Antibody variants against ribosomal protein uL18

The target is uL18, a protein of the large ribosomal subunit, from Bifidobacterium longum. The site spans several strands, nearby loops and adjoining helices. All structures and binding effects here come from computation, and none has been measured in a laboratory.

Target sequence, possibly a single domain: MSVAILGKGKKVALKRRHARIRKRISGTPERPRLVVTRSNRHMVAQVVDDTKGITLVSASTLQADFAGFEGTKTEAAKKVGELIAEKAKAAGITAVVFDRGGNKYTGRVAAVADGAREGGLAL

Starting antibody Fv: VH: EVTLKESGPALVKPTQTLTLTCTFSGFSLTDSIIGVGWIRQPPGKALEWLANIMGSDGKNYNPSLKNRLTISKDTSKNQVVLTMTNMDPVDTATYYCARYFLGAFDVWGQGTMVTVSS VL: DIQMTQSPSSLSASVGDRVTITCLASEDIFSMLAWYQQKPGKAPKLLIYAAGQLQSGVPSRFSGSGSGTDYTLTISSLQPEDFATYYCQQQFTAELTFGGGTKVEIK

Co-folded model of the target and the binder:
Amino acid sequence: MSVAILGKGKKVALKRRHARIRKRISGTPERPRLVVTRSNRHMVAQVVDDTKGITLVSASTLQADFAGFEGTKTEAAKKVGELIAEKAKAAGITAVVFDRGGNKYTGRVAAVADGAREGGLAL
Amino acid sequence: EVTLKESGPALVKPTQTLTLTCTFSGFSLTDSIIGVGWIRQPPGKALEWLANIMGSDGKNYNPSLKNRLTISKDTSKNQVVLTMTNMDPVDTATYYCARYFLGAFDVWGQGTMVTVSS
Amino acid sequence: DIQMTQSPSSLSASVGDRVTITCLASEDIFSMLAWYQQKPGKAPKLLIYAAGQLQSGVPSRFSGSGSGTDYTLTISSLQPEDFATYYCQQQFTAELTFGGGTKVEIK
């Protein structure tokens, strides 16, 4: 089934907020940007090197390494944070700049950050 | 050095069950972000993903082949086993196992050709 | 599941040419895309993961780019050993899918 995560109006509003945040937040090779994208059904985290415009690692509730998880949406978000930290460490990344992707720093978005910290990423 | 090697029959009759074993070395299948997957390729055709098993024992299957596939692991033997039921001549292909790491298949076995024929 | 459409299905090029292969996903895959090279009779070899990350040991003439649904593999200066079939693969969902492949042939 489709993994569409946002309606048209909400996508546009989130996109505008995210663009404003990116003007103030930029990752470096030594401290890349941890970006969170949230929908009603999915949580996606990406670590991005903005100097090259590439994604270094990613984690989501849809990937194979998330299989078998049982818990609330907030617990799933924390697991995504733990997974992105584990993947970042495997790729040699120890510190990131957190980008909440236009979302407020509460609930599931905060849970991703908490999981990443508990997984050993400096945020 | 990470290596993987496929083993199993070269010839299978229609309706029989295929069992393939992937024997690997150089890593342990215990981390939640490391896995082993199976991919097949019919002669002259594209790659087709079949199944993954993760160190956590999480399993995923190609939905087009639902009910026909079973994947399992024996961590003590460094083996992953794929079973595919009700084989048909269209399943004739080279079957690969590969390590799944950081979202991609970074090390592949050499592949094993399986022919399904009377 | 997510369908991956590669284009072209084949191309002919000369040594030294810049070659571009595209891969379109049926929906956003958040830069979770890998590229593989396969020579006849051989297993595929990972070139690029996460859309733009070069796998260790892969020559720098290979690069990947794109986001959302549109992704590109570029070979900046084609070499004789680059004549092969190239596959993209989305890694966003657990139900992994490959593109149909692009065969690169010598002109």
């Amino acid at each position: 089934m489709s993994v569409a995560i946002l309606g048209k109006g909400k996508k546009v509003a989130l996109k505008r907020r995210h663009a404003r945040i990116r003007k103030r937040i930029s990752g470096t090779p030594e401290r890349p940007r941890l970006v969170v994208t949230r929908s009603n059904r999915h949580m996606v985290a990406q670590v991005v090197d903005d100097t090259k415009g590439i994604t270094l690692v990613s984690a989501s509730t849809l990937q194979a390494d998330f299989a078998g998880f049982e818990g609330t949406k907030t617990e799933a978000a924390k697991k995504v944070g733990e997974l992105i930290a584990e993947k970042a460490k495997a790729a040699g990344i120890t510190a990131v700049v957190f980008d909440r992707g236009g979302n407020k720093y509460t609930g599931r978005v905060a849970a991703v950050a908490d999981g990443a910290r508990e997984g050993g990423l400096a945020l | 050095e990470v290596t993987l090697k496929e083993s199993g029959p070269a010839l299978v009759k229609p309706t029989q069950t295929l069992t393939l074993t992937c024997t690997f070395s150089g890593f342990s299948l215990t981390d939640s972000i490391i896995g082993v997957g199976w991919i097949r390729q019919p002669p002259g055709k594209a790659l087709e993903w079949l199944a993954n098993i993760m160190g956590s024992d999480g399993k995923n299957y190609n939905p087009s082949l639902k009910n026909r596939l079973t994947i399992s692991k024996d961590t003590s033997k460094n083996q992953v086993v794929l079973t595919m039921t009700n084989m048909d001549p269209v399943d004739t292909a080279t079957y690969y196992c590969a390590r799944y790491f950081l979202g991609a298949f970074d090390v592949w076995g050499q592949g094993t050709m399986v022919t399904v024929s009377s | 599941d997510i369908q991956m459409t590669q284009s072209p299905s084949s191309l002919s090029a000369s040594v030294g040419d810049r070659v571009t292969i595209t891969c379109l996903a049926s929906e956003d895959i958040f830069s979770m895309l890998a590229w593989y090279q396969q020579k006849p009779g051989k297993a595929p070899k990972l070139l690029i993961y996460a859309a733009g990350q070069l796998q260790s040991g892969v020559p720098s003439r290979f690069s990947g780019s794109g986001s959302g649904t549109d992704y590109t593999l570029t070979i900046s200066s084609l070499q004789p050993e680059d004549f092969a079939t190239y596959y993209c693969q989305q890694q966003f969902t657990a139900e992994l899918t490959f593109g149909g492949g692009t065969k690169v042939e010598i002109k």

Binder residues are marked HC (heavy chain) or LC (light chain), and unmarked residues belong to the target. Numbering is sequential along each chain. Each candidate is built from and compared with the parent sequence, the best design so far.

Problem: Is the candidate with HC Met54Leu, LC Phe30Asp and LC Ala94His a stronger predicted binder than the parent sequence?

Solution: No, far weaker. In the parent, HC Met54 rests on Ala64 and Asp65, LC Phe30 covers Thr37 and Val44, and LC Ala94 pairs backbones with Leu62. The candidate cannot be placed reliably on the target, so its contacts cannot explain the loss.

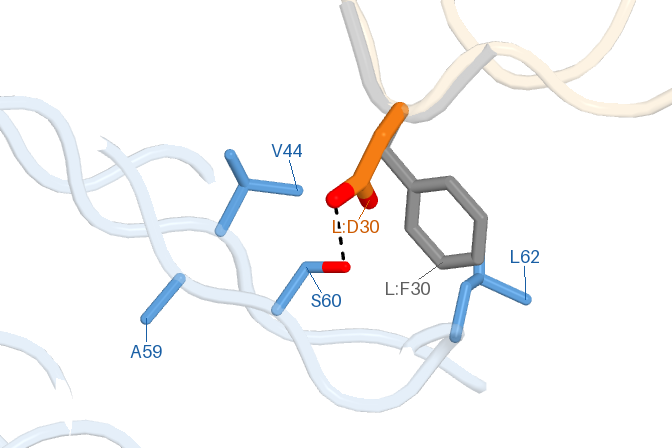
LC Phe30Asp near Val44, Ala59, Ser60 and Leu62, with the parent overlaid on the new pose, the old side chain gray, the new orange and target residues blue. The close-ups each come from a single predicted structure, whose polar contacts are dashed; the text counts only contacts that most of the models share.

Problem: Rank LC Phe92Ile plus LC Thr93Val against the parent sequence: which is predicted to bind more strongly?

Solution: Neither; they look equivalent. LC Ile92 only grazes Val44 and Leu62, where the ring packs, while LC Val93 settles against Leu62. HC Tyr100 loses Ala64. The gains and losses may cancel.

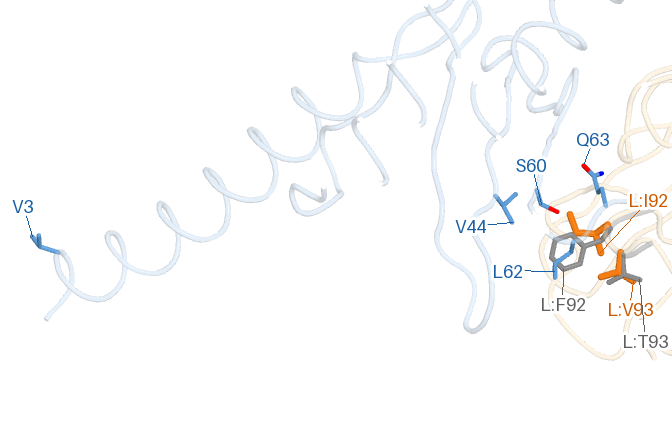
LC Phe92Ile and LC Thr93Val near Val44, Ser60, Leu62 and Gln63.

Problem: Would you expect HC Asn60Met, LC Asp28Ile and LC Phe92Met to destabilise the complex?

Solution: Yes, it is predicted to be less stable. HC Met60 lies against Ala64 and Ala67, LC Ile28 reaches Ala4, and LC Met92 trades the ring's packing for a backbone hydrogen bond to Ser60. HC Ile33 loses Lys87, but these mixed changes leave the decline unexplained.

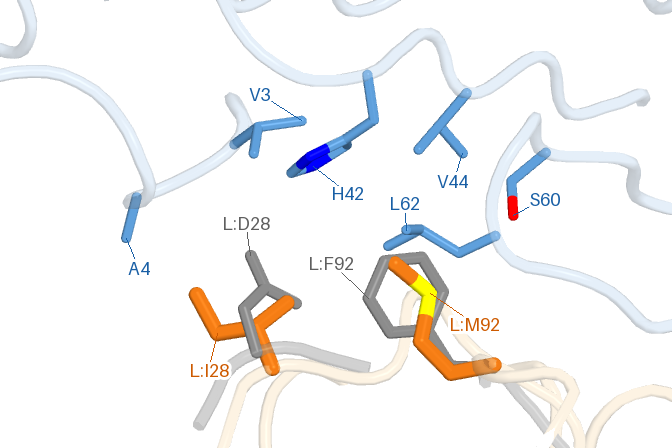
LC Phe92Met and LC Asp28Ile near Ala4, Val44, Ser60 and Leu62.

Problem: Does LC Phe92Met alone enhance predicted affinity over the parent sequence?

Solution: No, it is comparable. Methionine keeps the Leu62 contact and gives up Val44. This suggests that the ring is dispensable and that the preceding loss involves the other replacements.

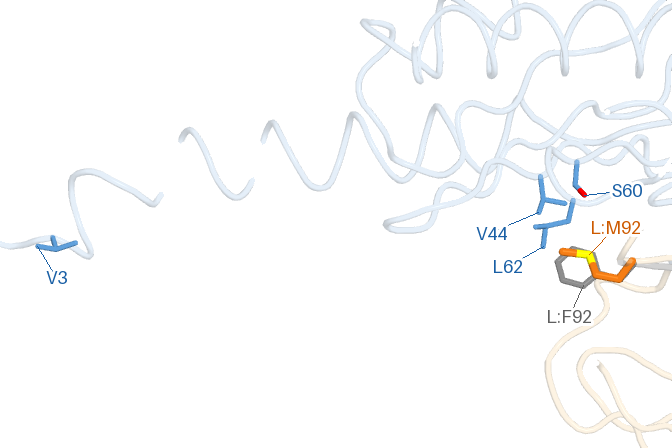
LC Phe92Met near Val44, Ser60 and Leu62.

Problem: Is the candidate with LC Gln91Ser and LC Phe92Met a stronger predicted binder than the parent sequence?

Solution: Yes, far stronger, and both replacements are carried forward. In CDR-L3, LC Ser91 keeps the backbone hydrogen bond to Gln63, while LC Met92 packs against Val44 and Ser60 and bonds to Ser60 through its backbone. Since methionine alone is neutral, the serine matters, by itself or in combination. Its small size may let the loop settle.

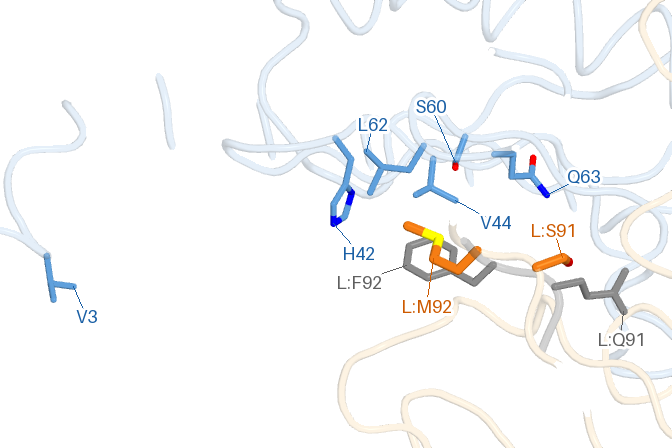
LC Gln91Ser and LC Phe92Met near Val44, Ser60, Leu62 and Gln63.

Problem: Rank LC Ser31Ala against the parent sequence: which has stronger modelled binding?

Solution: Neither, so the parent stays. Serine skims Gln46 and Thr55, whereas alanine sits against Thr55. The hydroxyl seems to contribute little.

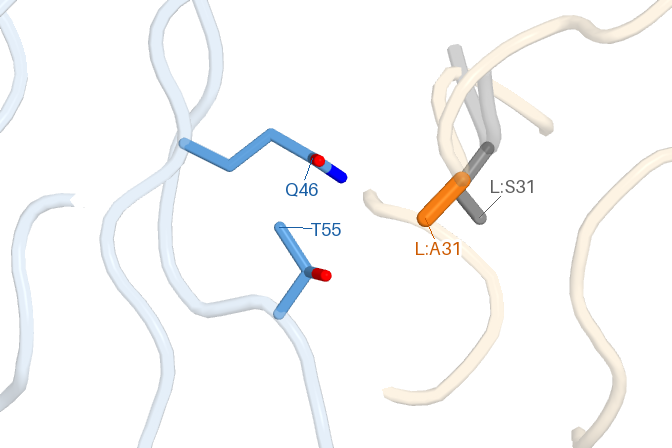
LC Ser31Ala beside Gln46 and Thr55.

Problem: Would you expect HC Ser32Pro, HC Gly58Ala and HC Gly103Asp to destabilise the complex?

Solution: No, it is predicted to be stabilised, and this candidate becomes the parent sequence. Where glycine has no steady contact, HC Asp103 in CDR-H3 forms a hydrogen bond to Gln63 and a salt bridge with Lys87. HC Pro32 gives up serine's hydrogen bond to Glu86, and HC Ala58 only brushes the target. The new charge pair is a plausible cause, though no candidate isolates it.

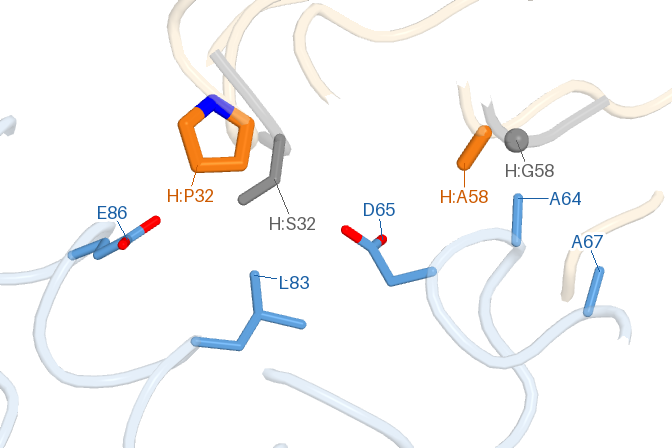
HC Ser32Pro and HC Gly58Ala near Ala64, Asp65, Ala67 and Glu86.

Problem: Do HC Pro32Arg, LC Ser31Asn and LC Gln53Ser enhance predicted affinity over the parent sequence?

Solution: No, it is comparable. Unlike proline, HC Arg32 forms salt bridges with Glu82 and Glu86. However, LC Asn31 loosens against Thr55, and LC Ser53 lacks glutamine's packing with Ile54 and Leu56. These effects may offset each other, or each may be small.

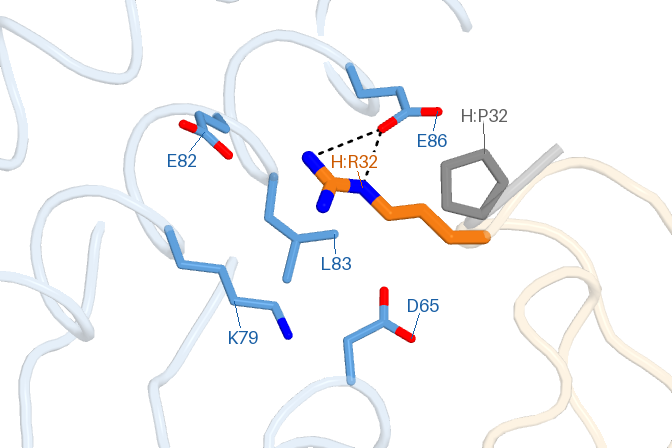
HC Pro32Arg near Asp65, Glu82 and Glu86.

Problem: Is the candidate with LC Ser91Leu and LC Ala94Leu a stronger predicted binder than the parent sequence?

Solution: No, weaker. LC Leu94 keeps its backbone pairing with Leu62 and adds contact with Ala67, but LC Leu91 loses the hydrogen bond to Gln63. Neighbouring LC Met92 switches its backbone bond from Ser60 to Gln63, suggesting that the added bulk shifts the loop.

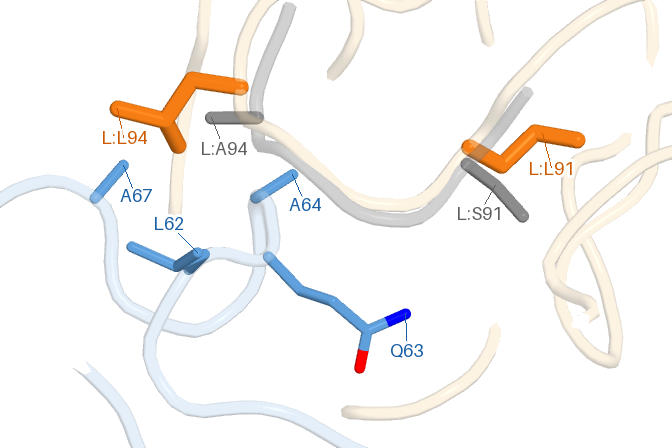
LC Ser91Leu and LC Ala94Leu near Leu62, Gln63, Ala64 and Ala67.

Problem: Rank LC Ser31Asn plus LC Gln53Asn against the parent sequence: which is predicted to bind more strongly?

Solution: Neither; they appear level. LC Asn31 touches Thr55 as serine does. The shorter LC Asn53 lets go of Ile54 and Leu56 but still bonds to the Thr55 backbone, so glutamine's reach seems optional.

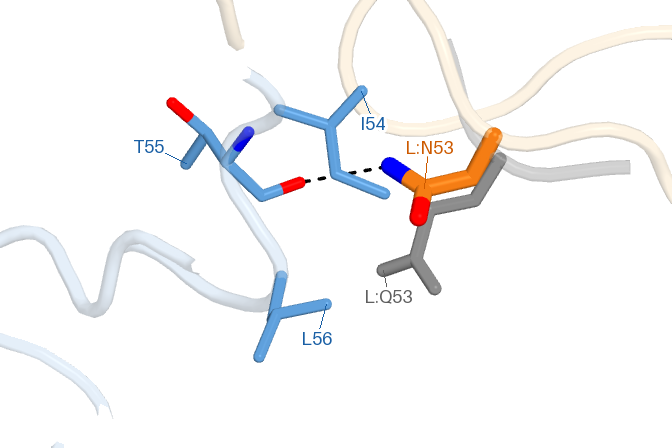
LC Gln53Asn beside Ile54, Thr55 and Leu56.

Problem: Would you expect HC Ile33Val to destabilise the complex?

Solution: No, a slight stabilisation is predicted, and valine joins the parent sequence. Both side chains lie against Glu86 and Lys87 on a target helix, so the contacts do not explain the small advantage.

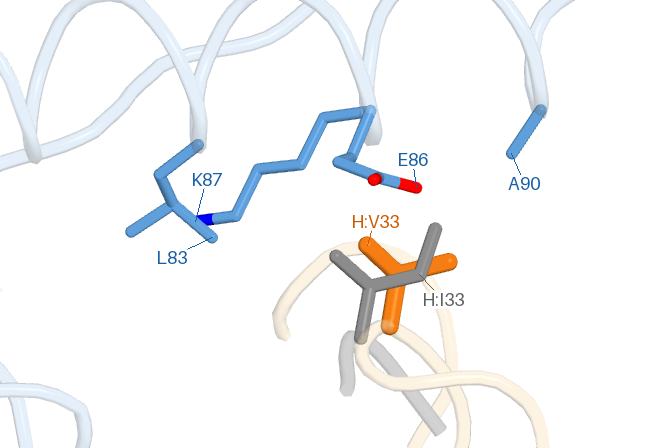
HC Ile33Val near Leu83, Glu86, Lys87 and Ala90.

Problem: Do HC Val33Ile and LC Met92Phe enhance predicted affinity over the parent sequence?

Solution: No, it is slightly diminished. Both positions keep their contacts and LC Phe92 adds Leu62, while LC Gln53 loses its bonds to the Thr55 and Leu56 backbone. Undoing the valine could alone account for a decline this small.

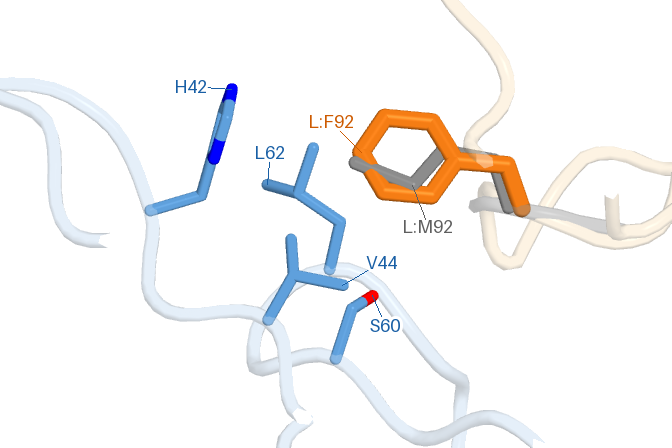
LC Met92Phe near His42, Val44, Ser60 and Leu62.

Problem: Is the candidate with HC Asn60Val and LC Phe30Asp a stronger predicted binder than the parent sequence?

Solution: No, weaker. HC Val60 meets Ala64 as asparagine does. LC Asp30 retains Val44 and the backbone bond to Gln46, but loses the ring's packing across Thr37, His42 and Gln46. A short, charged group probably covers this strand surface poorly, though aspartate is never tried alone.

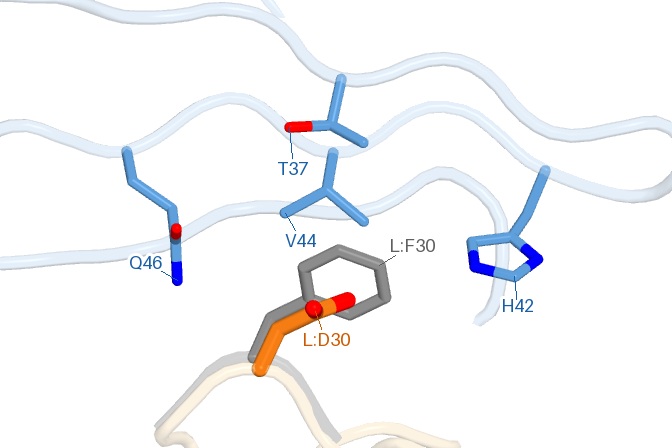
LC Phe30Asp near Thr37, His42, Val44 and Gln46.

Problem: Rank the candidate with HC Asp31Thr, HC Pro32Ser and HC Val33Ile against the parent sequence: which has stronger computed binding?

Solution: Neither; they look equivalent. HC Thr31 comes just within reach of Glu86, HC Ser32 restores a hydrogen bond to it, and HC Ile33 keeps Glu86 but loses Lys87. This stretch of CDR-H1 appears tolerant.

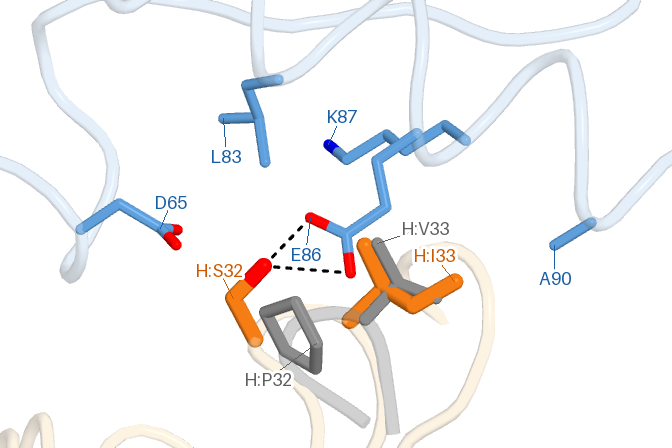
HC Pro32Ser and HC Val33Ile near Asp65, Glu86 and Lys87.

Problem: Would you expect HC Pro32Ser and LC Ser31Val to destabilise the complex?

Solution: No, predicted stability stays about the same. LC Val31 preserves the Thr55 contact, and HC Ser32 again bonds to Glu86. That bond may earn little because water can satisfy the same groups.

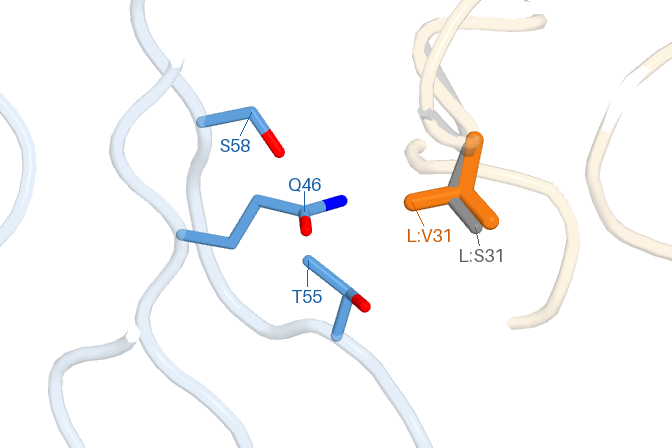
LC Ser31Val near Gln46, Thr55 and Ser58.

Problem: Does LC Ala50His enhance predicted affinity over the parent sequence?

Solution: No, it is slightly diminished. Alanine hardly reaches the strand, whereas histidine lies along Thr55, Leu56 and Val57 and bonds to the Leu56 backbone. Meanwhile LC Glu27 loses its salt bridge with Arg41, LC Phe30 its packing with Gln46, and LC Ser31 its hold on Thr55. The larger residue may displace CDR-L1.

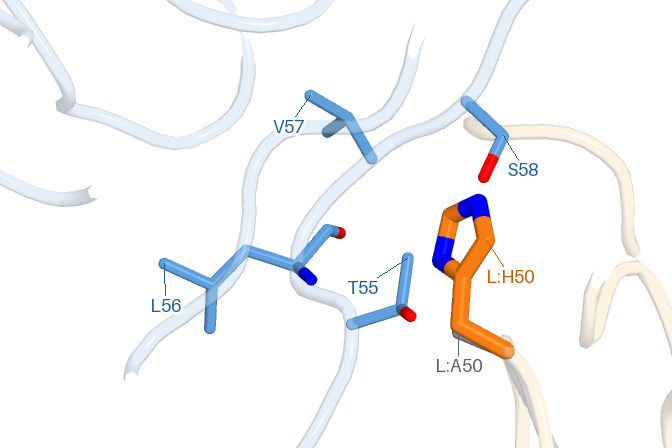
LC Ala50His beside Thr55, Leu56, Val57 and Ser58.

Problem: Is the HC Ala58Trp candidate a stronger predicted binder than the parent sequence?

Solution: No, weaker. Alanine only grazes Ala64, while tryptophan bonds to its backbone and spreads over Ala64, Asp65 and Ala67. The added contacts do not explain the loss, though strain or shielding Asp65 from water might.

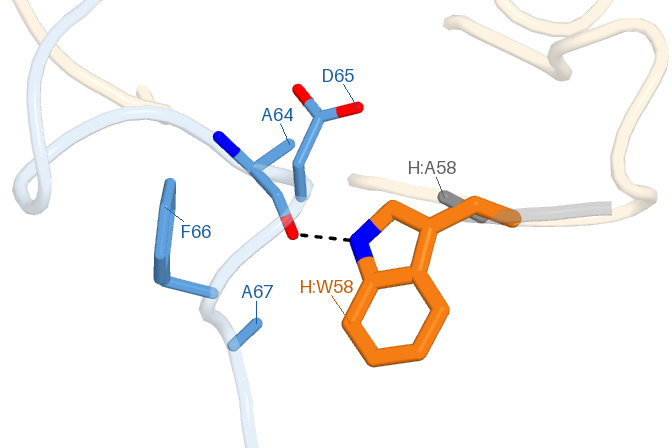
HC Ala58Trp near Ala64, Asp65, Phe66 and Ala67.

Problem: Rank the candidate with LC Met32His, LC Met92Gln and LC Ala94Gln against the parent sequence: which is predicted to bind more strongly?

Solution: The parent, by a wide margin. LC His32 adds hydrogen bonds to Ser58 and Gln63 where methionine simply rests on Ser58, and LC Gln94 extends to Ala67. LC Gln92 touches Leu62 but abandons His42, Val44 and Ser60. Burying these polar groups may cost more than the new bonds repay, but no single replacement can be blamed.

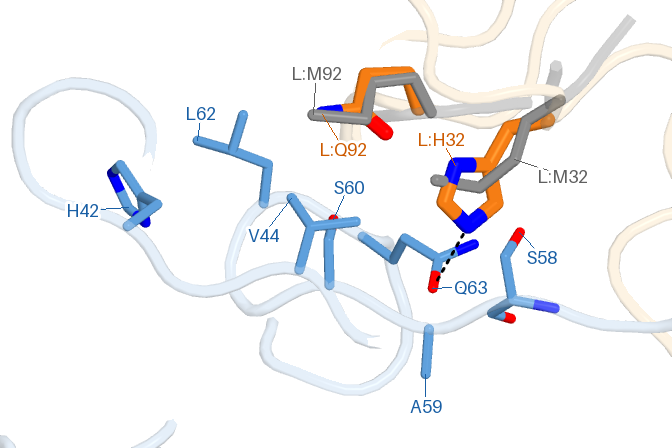
LC Met32His and LC Met92Gln near His42, Val44, Ser58, Ser60 and Gln63.

The best design overall is the HC Ile33Val candidate, which also carries HC Ser32Pro, HC Gly58Ala, HC Gly103Asp, LC Gln91Ser and LC Phe92Met. It is predicted to bind far better than the start, with a confidently modelled interface.

Its sequence: VH: EVTLKESGPALVKPTQTLTLTCTFSGFSLTDPVIGVGWIRQPPGKALEWLANIMGSDAKNYNPSLKNRLTISKDTSKNQVVLTMTNMDPVDTATYYCARYFLDAFDVWGQGTMVTVSS VL: DIQMTQSPSSLSASVGDRVTITCLASEDIFSMLAWYQQKPGKAPKLLIYAAGQLQSGVPSRFSGSGSGTDYTLTISSLQPEDFATYYCQQSMTAELTFGGGTKVEIK

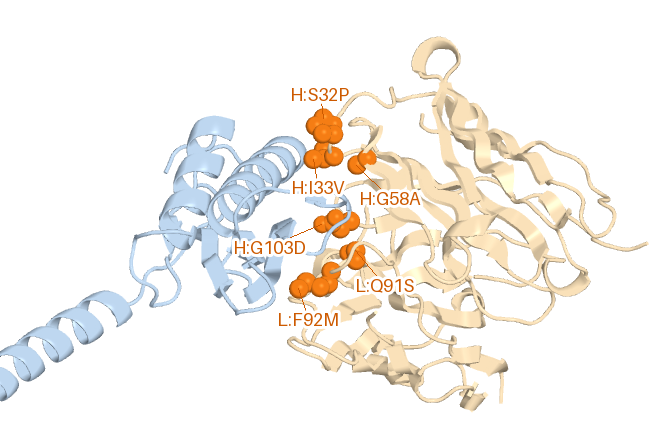
The whole final complex, with the target pale blue, the binder pale orange and side chains that differ from the start as orange spheres.

On the target's strands, the predictions favor nonpolar cover: LC Phe30 over Thr37, His42 and Val44, methionine or phenylalanine at LC 92 beside Val44 and Ser60, and LC Met32 on Ser58. They favor small residues at LC 91 and LC 94, serine and alanine, in a loop whose backbone bonds to Ser60, Leu62 and Gln63.

On the helical side, the favored design pairs HC Asp103 with Lys87 and Gln63, flanked by nonpolar HC Val33, HC Phe101 and HC Leu102. HC 32, LC 31 and LC 53 accept varied side chains.

The predictions disfavor tryptophan at HC 58 and, mildly, histidine at LC 50. From combined replacements only, they also argue against aspartate at LC 30, bulk at LC 91 and LC 94, and polar substitutes for the methionines at LC 32 and LC 92. Extra contacts alone are a poor guide to predicted binding at this site.